Binder design review for a DUF6932 family protein

The target was a DUF6932 family protein from Mycobacteriales, and the sequence used may be a single domain of it. Its site combines a largely nonpolar helical surface and an adjoining loop with strands whose backbone is available for hydrogen bonding. The binder was a three-helix miniprotein of 68 residues. All structures and outcomes here were computed, and none was measured in an experiment.

Target sequence: MTLPAWDTTGLLPVGRHSTTLDGLYDRFVQDAPHREHRERLFSAFLLHSKLIASYLPNGGTLWIDGGFTMRKDAPPHDVDVAVLPNDWADVDDWTDQQYIDILGLITLQNVIIEHPWPAMVERVQPVGALLDAFLVPADDEDEWHETWSTVKVDGIVIDGQIKGYAEVTL

Starting binder: MTLPELAREEFRALFFFAQRVTHRGEGGLTRESLLDFLEEEFKDVKDKELLEQAADIVVEKFLDALAQ

Structure prediction before any mutation:
Amino acid sequence: MTLPAWDTTGLLPVGRHSTTLDGLYDRFVQDAPHREHRERLFSAFLLHSKLIASYLPNGGTLWIDGGFTMRKDAPPHDVDVAVLPNDWADVDDWTDQQYIDILGLITLQNVIIEHPWPAMVERVQPVGALLDAFLVPADDEDEWHETWSTVKVDGIVIDGQIKGYAEVTL
Amino acid sequence: MTLPELAREEFRALFFFAQRVTHRGEGGLTRESLLDFLEEEFKDVKDKELLEQAADIVVEKFLDALAQ
């Protein structure tokens, strides 16, 4: 399976576009500007996907978005990944230690824990901040589809514009 | 439900609540927002002091895990 060409603004056309790891590499690394930088991002993505897969014996789906999926002059900072387990029994069966360990594979932001022990975690991202990774509950799939379809310019949502994103199977 | 059992369940709930806060961005994850969430999530637990005891354990465990 191959990804469709970017539109004239550097975005994937509307839709969730299923592909393979080779398809992702060919479009977003081989054929993209900043190839050496995107090689490092793709390597981090591959490592992360293998680690996530070890927690999902019945597999899952990854929805990939963000600047990595765009043709633009600026290098992307990270790869945005939403992880959708095929079978939520896998997650339900995680041991307490597995829940703790997987915190190193997901993004957390704006965690502010007050009294009795004040602490603040502004942002942590896996794999040296090269991934932005989220575990998606089954009830939230439509919300994430909408989020990954949203067009942003300089962090601002552009009403009435939607785009595509990529999908691979674990 | 015993305190260790409730703490285990609350840690799992916190894991997903933190992801939701991260995704949606509003308000952040605070002790107050967490306790409001846990009271609704575990509304069948009648001993509310037990809920709060478990939450204190869970928050320490969560912060320790993030510091590793």

Below, positions up to 68 belong to the binder and those from 88 upward to the target. At the start, the binder's first helix laid F11, F15 and F16 around the target's Y99 and continued past L135 toward W144. The following loop paired with the target's backbone at N110 and I112, and the third helix covered I100, L103 and L108. Each design was built on the best design so far and compared with it.

Q19W, in the first helix, was predicted to bind much more weakly. The glutamine had rested against the target's I106 and hydrogen-bonded to the backbone of T107 and L135. Tryptophan kept the L135 bond and lay against L135 and P137, but the binder moved, separating F16 from L135 and breaking the bond from H23 to E143. The large ring probably did not fit the original arrangement, and the swap was dropped.

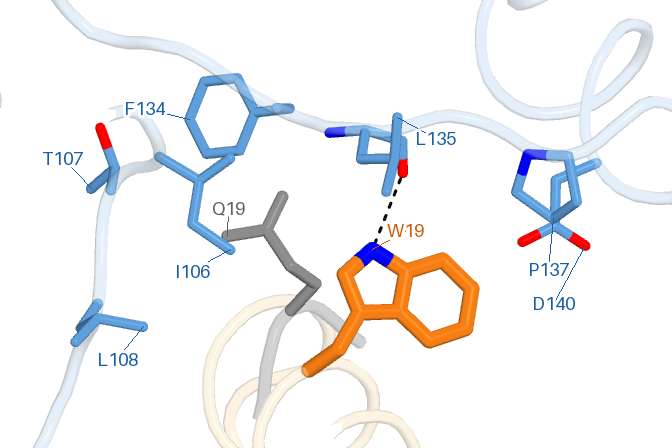
Q19W near the target's I106, T107, L135 and P137, with the old side chain in gray, the new one in orange and target residues in blue. These views use one predicted model apiece and draw its polar contacts as dashes; the text goes by what most predictions agree on, which may be fewer bonds.

R12G+F16R, both in the first helix, was also predicted to bind much more weakly. R12 had formed a salt bridge with the target's D96, bonded to the W94 backbone and touched Y99, while F16 had sat among W88, Y99 and L135. The variant could not be placed reliably, so its contacts are unknown. Glycine removes a side chain and tends to loosen helices, and arginine brings charge to a nonpolar patch, so either could have been responsible. Neither was kept.

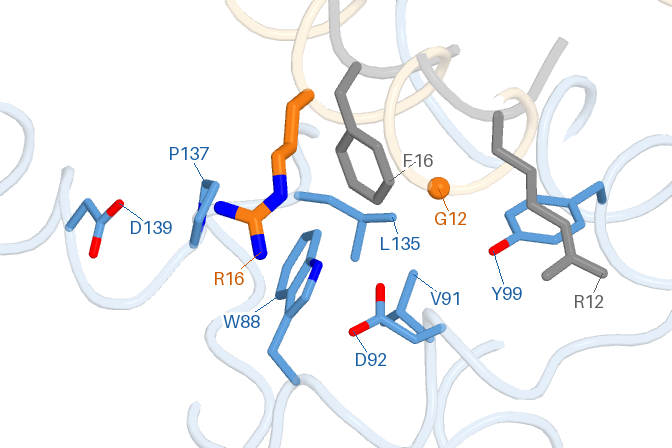
R12G+F16R beside the target's W88, D92, Y99 and L135.

For F16Y+F62E, the prediction was again much weaker binding, with no dependable model of the complex. F62, in the third helix, had covered the target's L103 and L108, where a charged glutamate would be a poor match. Tyrosine at 16 adds only a hydroxyl, but its effect near W88 could not be separated from its partner's. The starting design stayed in place.

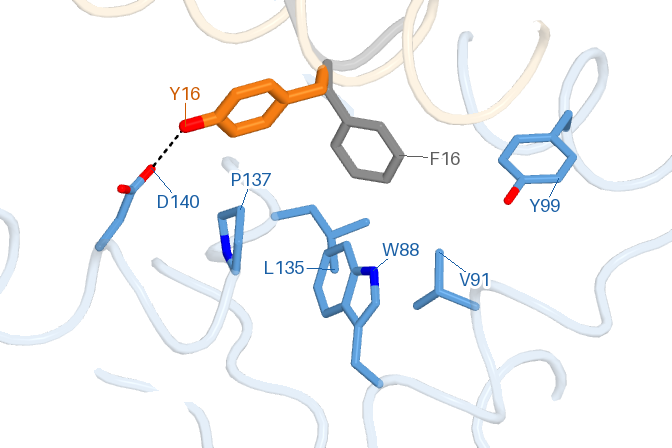
F16Y, from F16Y+F62E, near the target's W88, V91, Y99 and L135.

E60K, in the third helix, was predicted to bind about as tightly as the starting design. Neither side chain made lasting contact with the target, which probably explains why reversing the charge mattered so little. Elsewhere, R8 and R12 rearranged their bonds around the target's D92 and W94. The swap was not adopted.

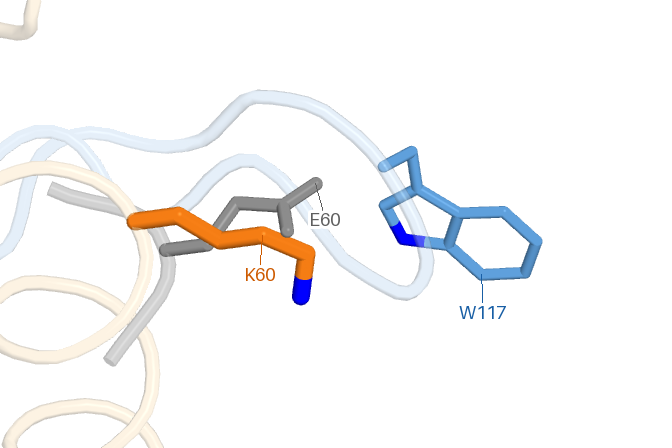
E60K with the target's W117.

Q19N was predicted to bind more tightly. Asparagine, one carbon shorter, kept the hydrogen bond to the target's L135 backbone while giving up I106 and T107. The binder settled into a different position, in which T22 took over bonding to the T107 backbone and gained a bond to Q109, and F11 reached D96. Some contacts went, including that of F16 with L135, but the shorter amide may have let the helix seat better overall. This became the best design so far.

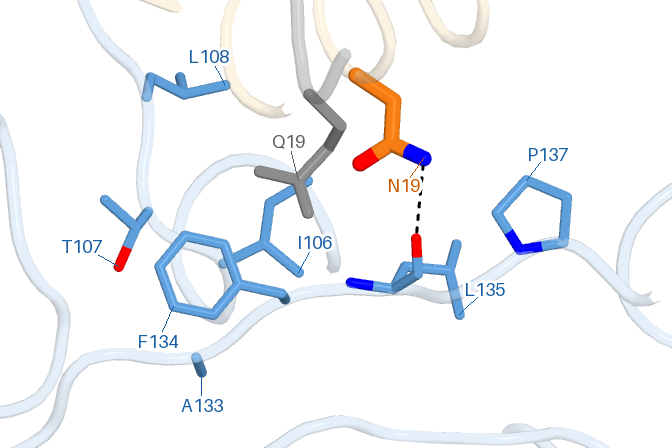
Q19N among the target's I106, T107, F134 and L135.

A18F, in the first helix, was predicted to bind much more weakly than the Q19N design. Alanine had only grazed the target's L108, whereas phenylalanine reached both L103 and L108. Although that looks like a good nonpolar match, T22 lost its hold on T107 and F134. The ring may have wedged the neighboring turn of helix away from the target, and alanine was retained.

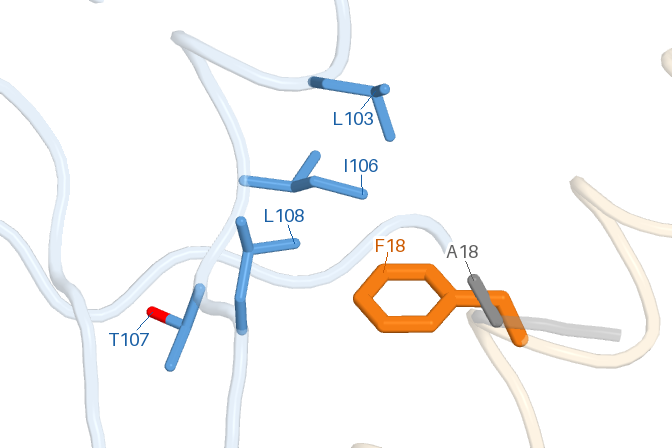
A18F facing the target's L103 and L108.

With N19Y+R24N, binding was predicted to be much weaker. Tyrosine still bonded to the target's L135 backbone and also leaned on that residue, but T22 lost its bond to T107 and H23 its bond to L135. At the end of the first helix, asparagine could not replace the salt bridge from R24 to the target's E143. Crowding at 19 and the lost charge were both plausible causes, and the pair was discarded.

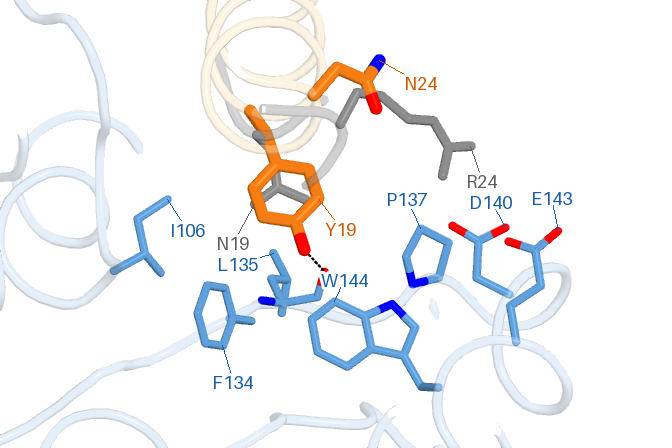
N19Y+R24N near the target's L135, E143 and W144.

T22I, in the first helix, was predicted to bind much more weakly. Threonine had fitted against the target's T107, L108, Q109 and F134, hydrogen-bonding to the backbone of T107 and Q109. The isoleucine variant gave no trustworthy binding arrangement. Isoleucine is similarly branched but larger and has no hydroxyl, suggesting that this spot needs a small side chain able to satisfy backbone polar groups. T22 stayed.

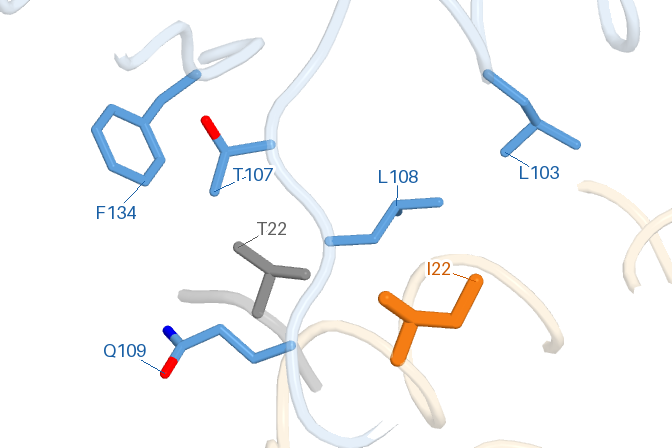
T22I, with the variant overlaid on the earlier design's pose, beside the target's T107, L108, Q109 and F134.

T30Y+L66W was likewise predicted to bind much more weakly. T30, in the loop, had touched the target's I112, and L66, in the third helix, had met L103 and V111. Where this variant would sit was uncertain. Both swaps put large rings where smaller side chains already made contact, so crowding at either was possible. Neither went forward.

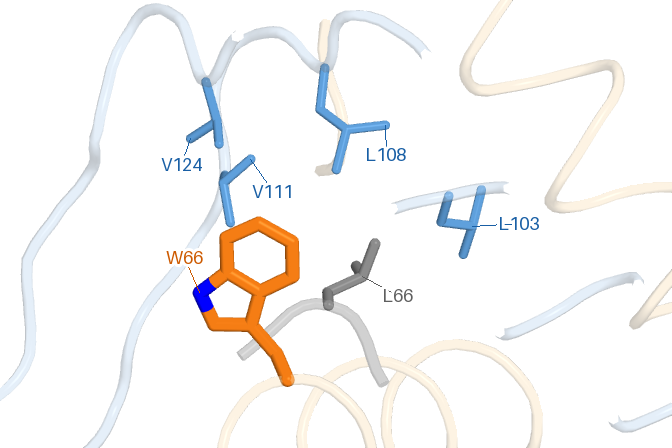
L66W, from T30Y+L66W, near the target's L103, L108 and V111.

R8H+V21T, both in the first helix, was predicted to bind more tightly. R8 had by now only brushed the target's D96, whereas histidine formed a hydrogen bond with it. V21 had been in marginal contact with Q109, and threonine made no persistent contact. The new bond is the more visible explanation, but neither swap was tested alone. Both joined Q19N in the best design so far.

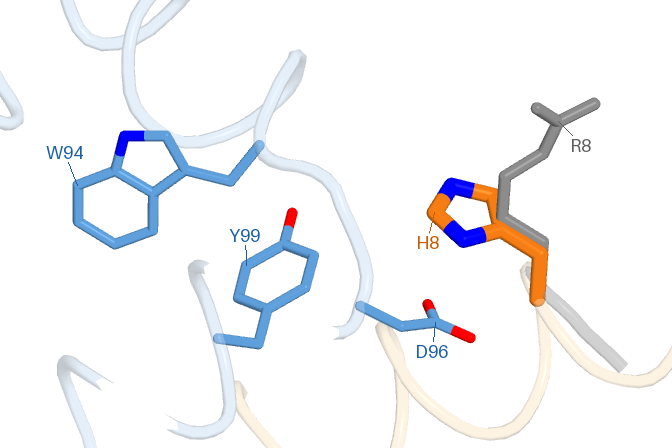
R8H, from R8H+V21T, near the target's W94, D96 and Y99.

L29Q, in the loop, led to a prediction of much weaker binding. Leucine had lain against the target's V111 while its backbone paired with N110 and I112. Glutamine held none of these contacts, and the binder was displaced. G27, T30 and R31 lost N110, I112 and E114 respectively, and L34 paired with I112 instead. A nonpolar side chain at 29 thus appeared to keep the loop aligned with the target's strand. The swap was rejected.

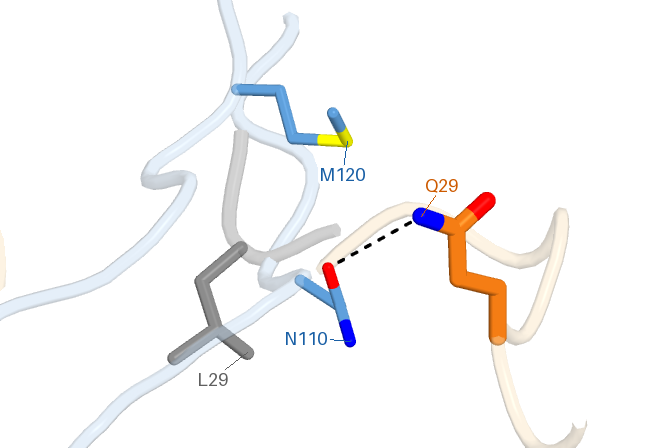
L29Q near the target's N110 and M120, with the old binder overlaid on the new pose.

L29I+L66V was predicted to bind more tightly. Isoleucine preserved the backbone pairing and the contact with the target's V111, and added L108. Valine at 66 kept V111 and exchanged L103 for L108. The two branched side chains may have fitted this nonpolar patch more snugly, though their shares cannot be separated. The gain came despite E60 now lying near the similarly charged E114 of the target. Both swaps were carried into the best design so far.

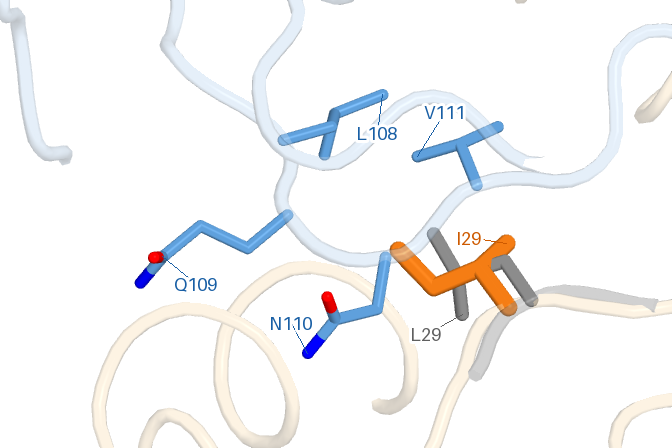
L29I, from L29I+L66V, beside the target's L108, N110 and V111.

F16T+Q68H was predicted to bind more weakly. F16 had been resting on the target's W88 and V91, and Q68, at the binder's tail, had hydrogen-bonded to the I100 backbone. Neither replacement stayed in touch with the target. A new salt bridge from R20 to D140 apparently did not make up for these losses, and the pair was set aside.

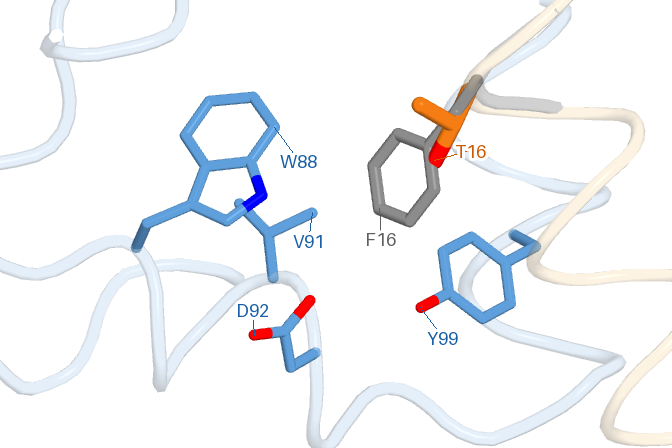
F16T, from F16T+Q68H, near the target's W88 and V91.

For H23F, in the first helix, the prediction was weaker binding. Histidine had touched the target's F134 and W144 and bonded to the L135 backbone. Phenylalanine kept those aromatic neighbors and added E143, T147 and W148, but could not form the bond. Farther along the helix, F11, R12 and F15 lost contacts with D96, D92 and W94. The polar bond and the original seating seemed worth more than the broader contact, and H23 remained.

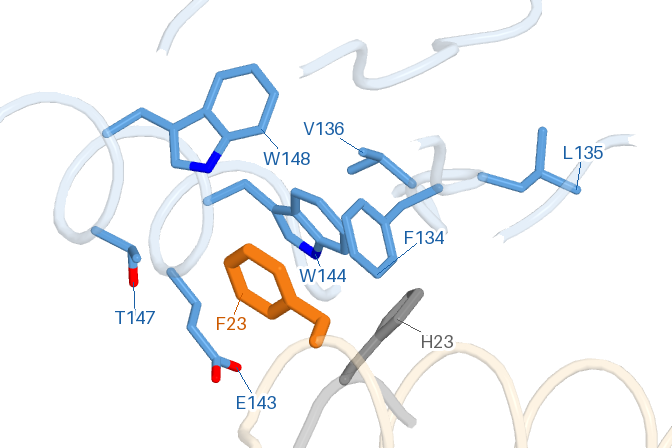
H23F among the target's F134, L135, W144, T147 and W148.

N19Y, this time alone, was predicted to bind more weakly. Tyrosine left the target's L135 backbone to lie against P137 and D140, hydrogen-bonding to D140 and W144. H23 lost F134 and its own bond to L135, and both it and R24 engaged E143. As with the earlier aromatic swaps at 19, the ring seemed to disturb its neighbors more than its new contacts could repay. Asparagine was kept.

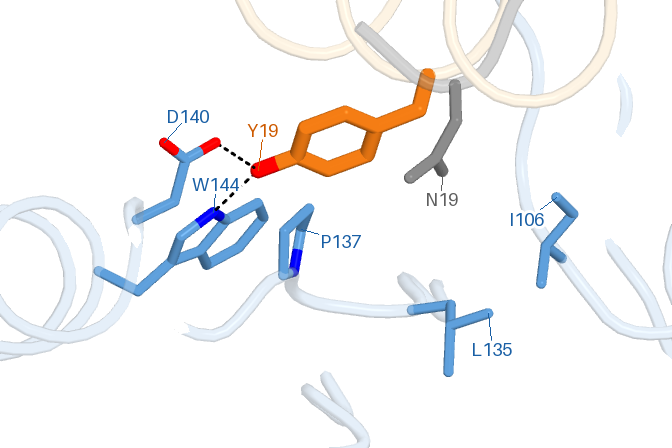
N19Y near the target's L135, P137, D140 and W144.

F15Y+F16K was predicted to bind much more weakly. Tyrosine at 15 touched the same target residues as phenylalanine had: W94, Y99, I102, L103, I106 and L135. Lysine at 16 traded W88 and V91 for a salt bridge with D92, while in the third helix K61 lost D96 and A65 lost I100. Burying a hydroxyl at 15 or uncovering the patch under 16 could each have been costly. Neither swap was retained.

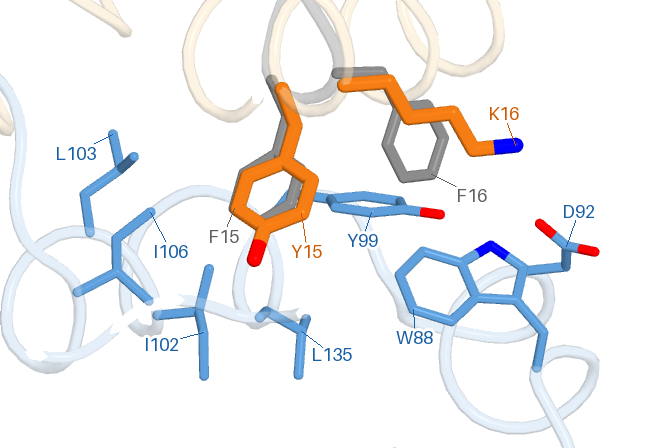
F15Y+F16K near the target's W88, D92, Y99, L103 and L135.

The best design overall carried R8H+Q19N+V21T+L29I+L66V. It was predicted to bind much more tightly than the starting design, and its interface was modelled with confidence.

Final binder: MTLPELAHEEFRALFFFANRTTHRGEGGITRESLLDFLEEEFKDVKDKELLEQAADIVVEKFLDAVAQ

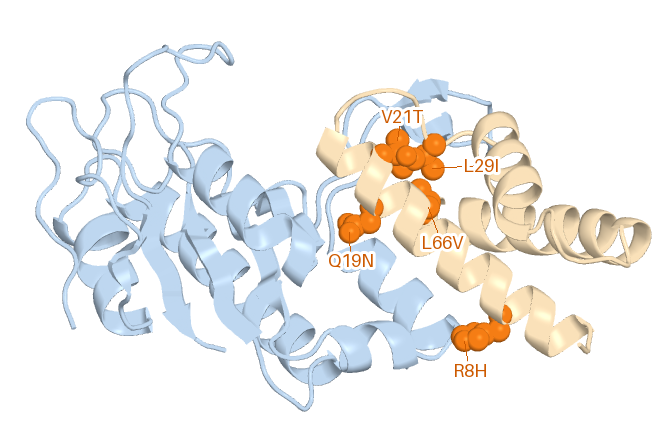
The final complex, with the target in pale blue, the binder in pale orange and side chains that differ from the start as orange spheres.

For this target, the predictions favor a binder that covers the nonpolar surface while satisfying the exposed backbone beside it. Phenylalanines at binder positions 11, 15, 16 and 62 covered the region around the target's W88, Y99, I100 and L103. Every design that replaced 15, 16 or 62 was predicted to bind more weakly, though always with two swaps at once. Mid-sized nonpolar residues suited L108 and V111, with isoleucine at 29 and valine at 66 the favored combination and the loop backbone paired with N110 and I112.

Against the target's backbone at Q109 and L135, the predictions favor compact hydrogen-bonding side chains: asparagine at 19, threonine at 22 and histidine at 23. The acidic D92 and D96 were served by H8, R12 and K61, with less direct evidence for each, while position 60 tolerated either charge when tested. The things to avoid are large rings at 18 or 19, purely nonpolar replacements at 22 or 23, and a polar residue such as glutamine at 29. Added contact at a swapped position often came with weaker predicted binding when its neighbors lost their hold.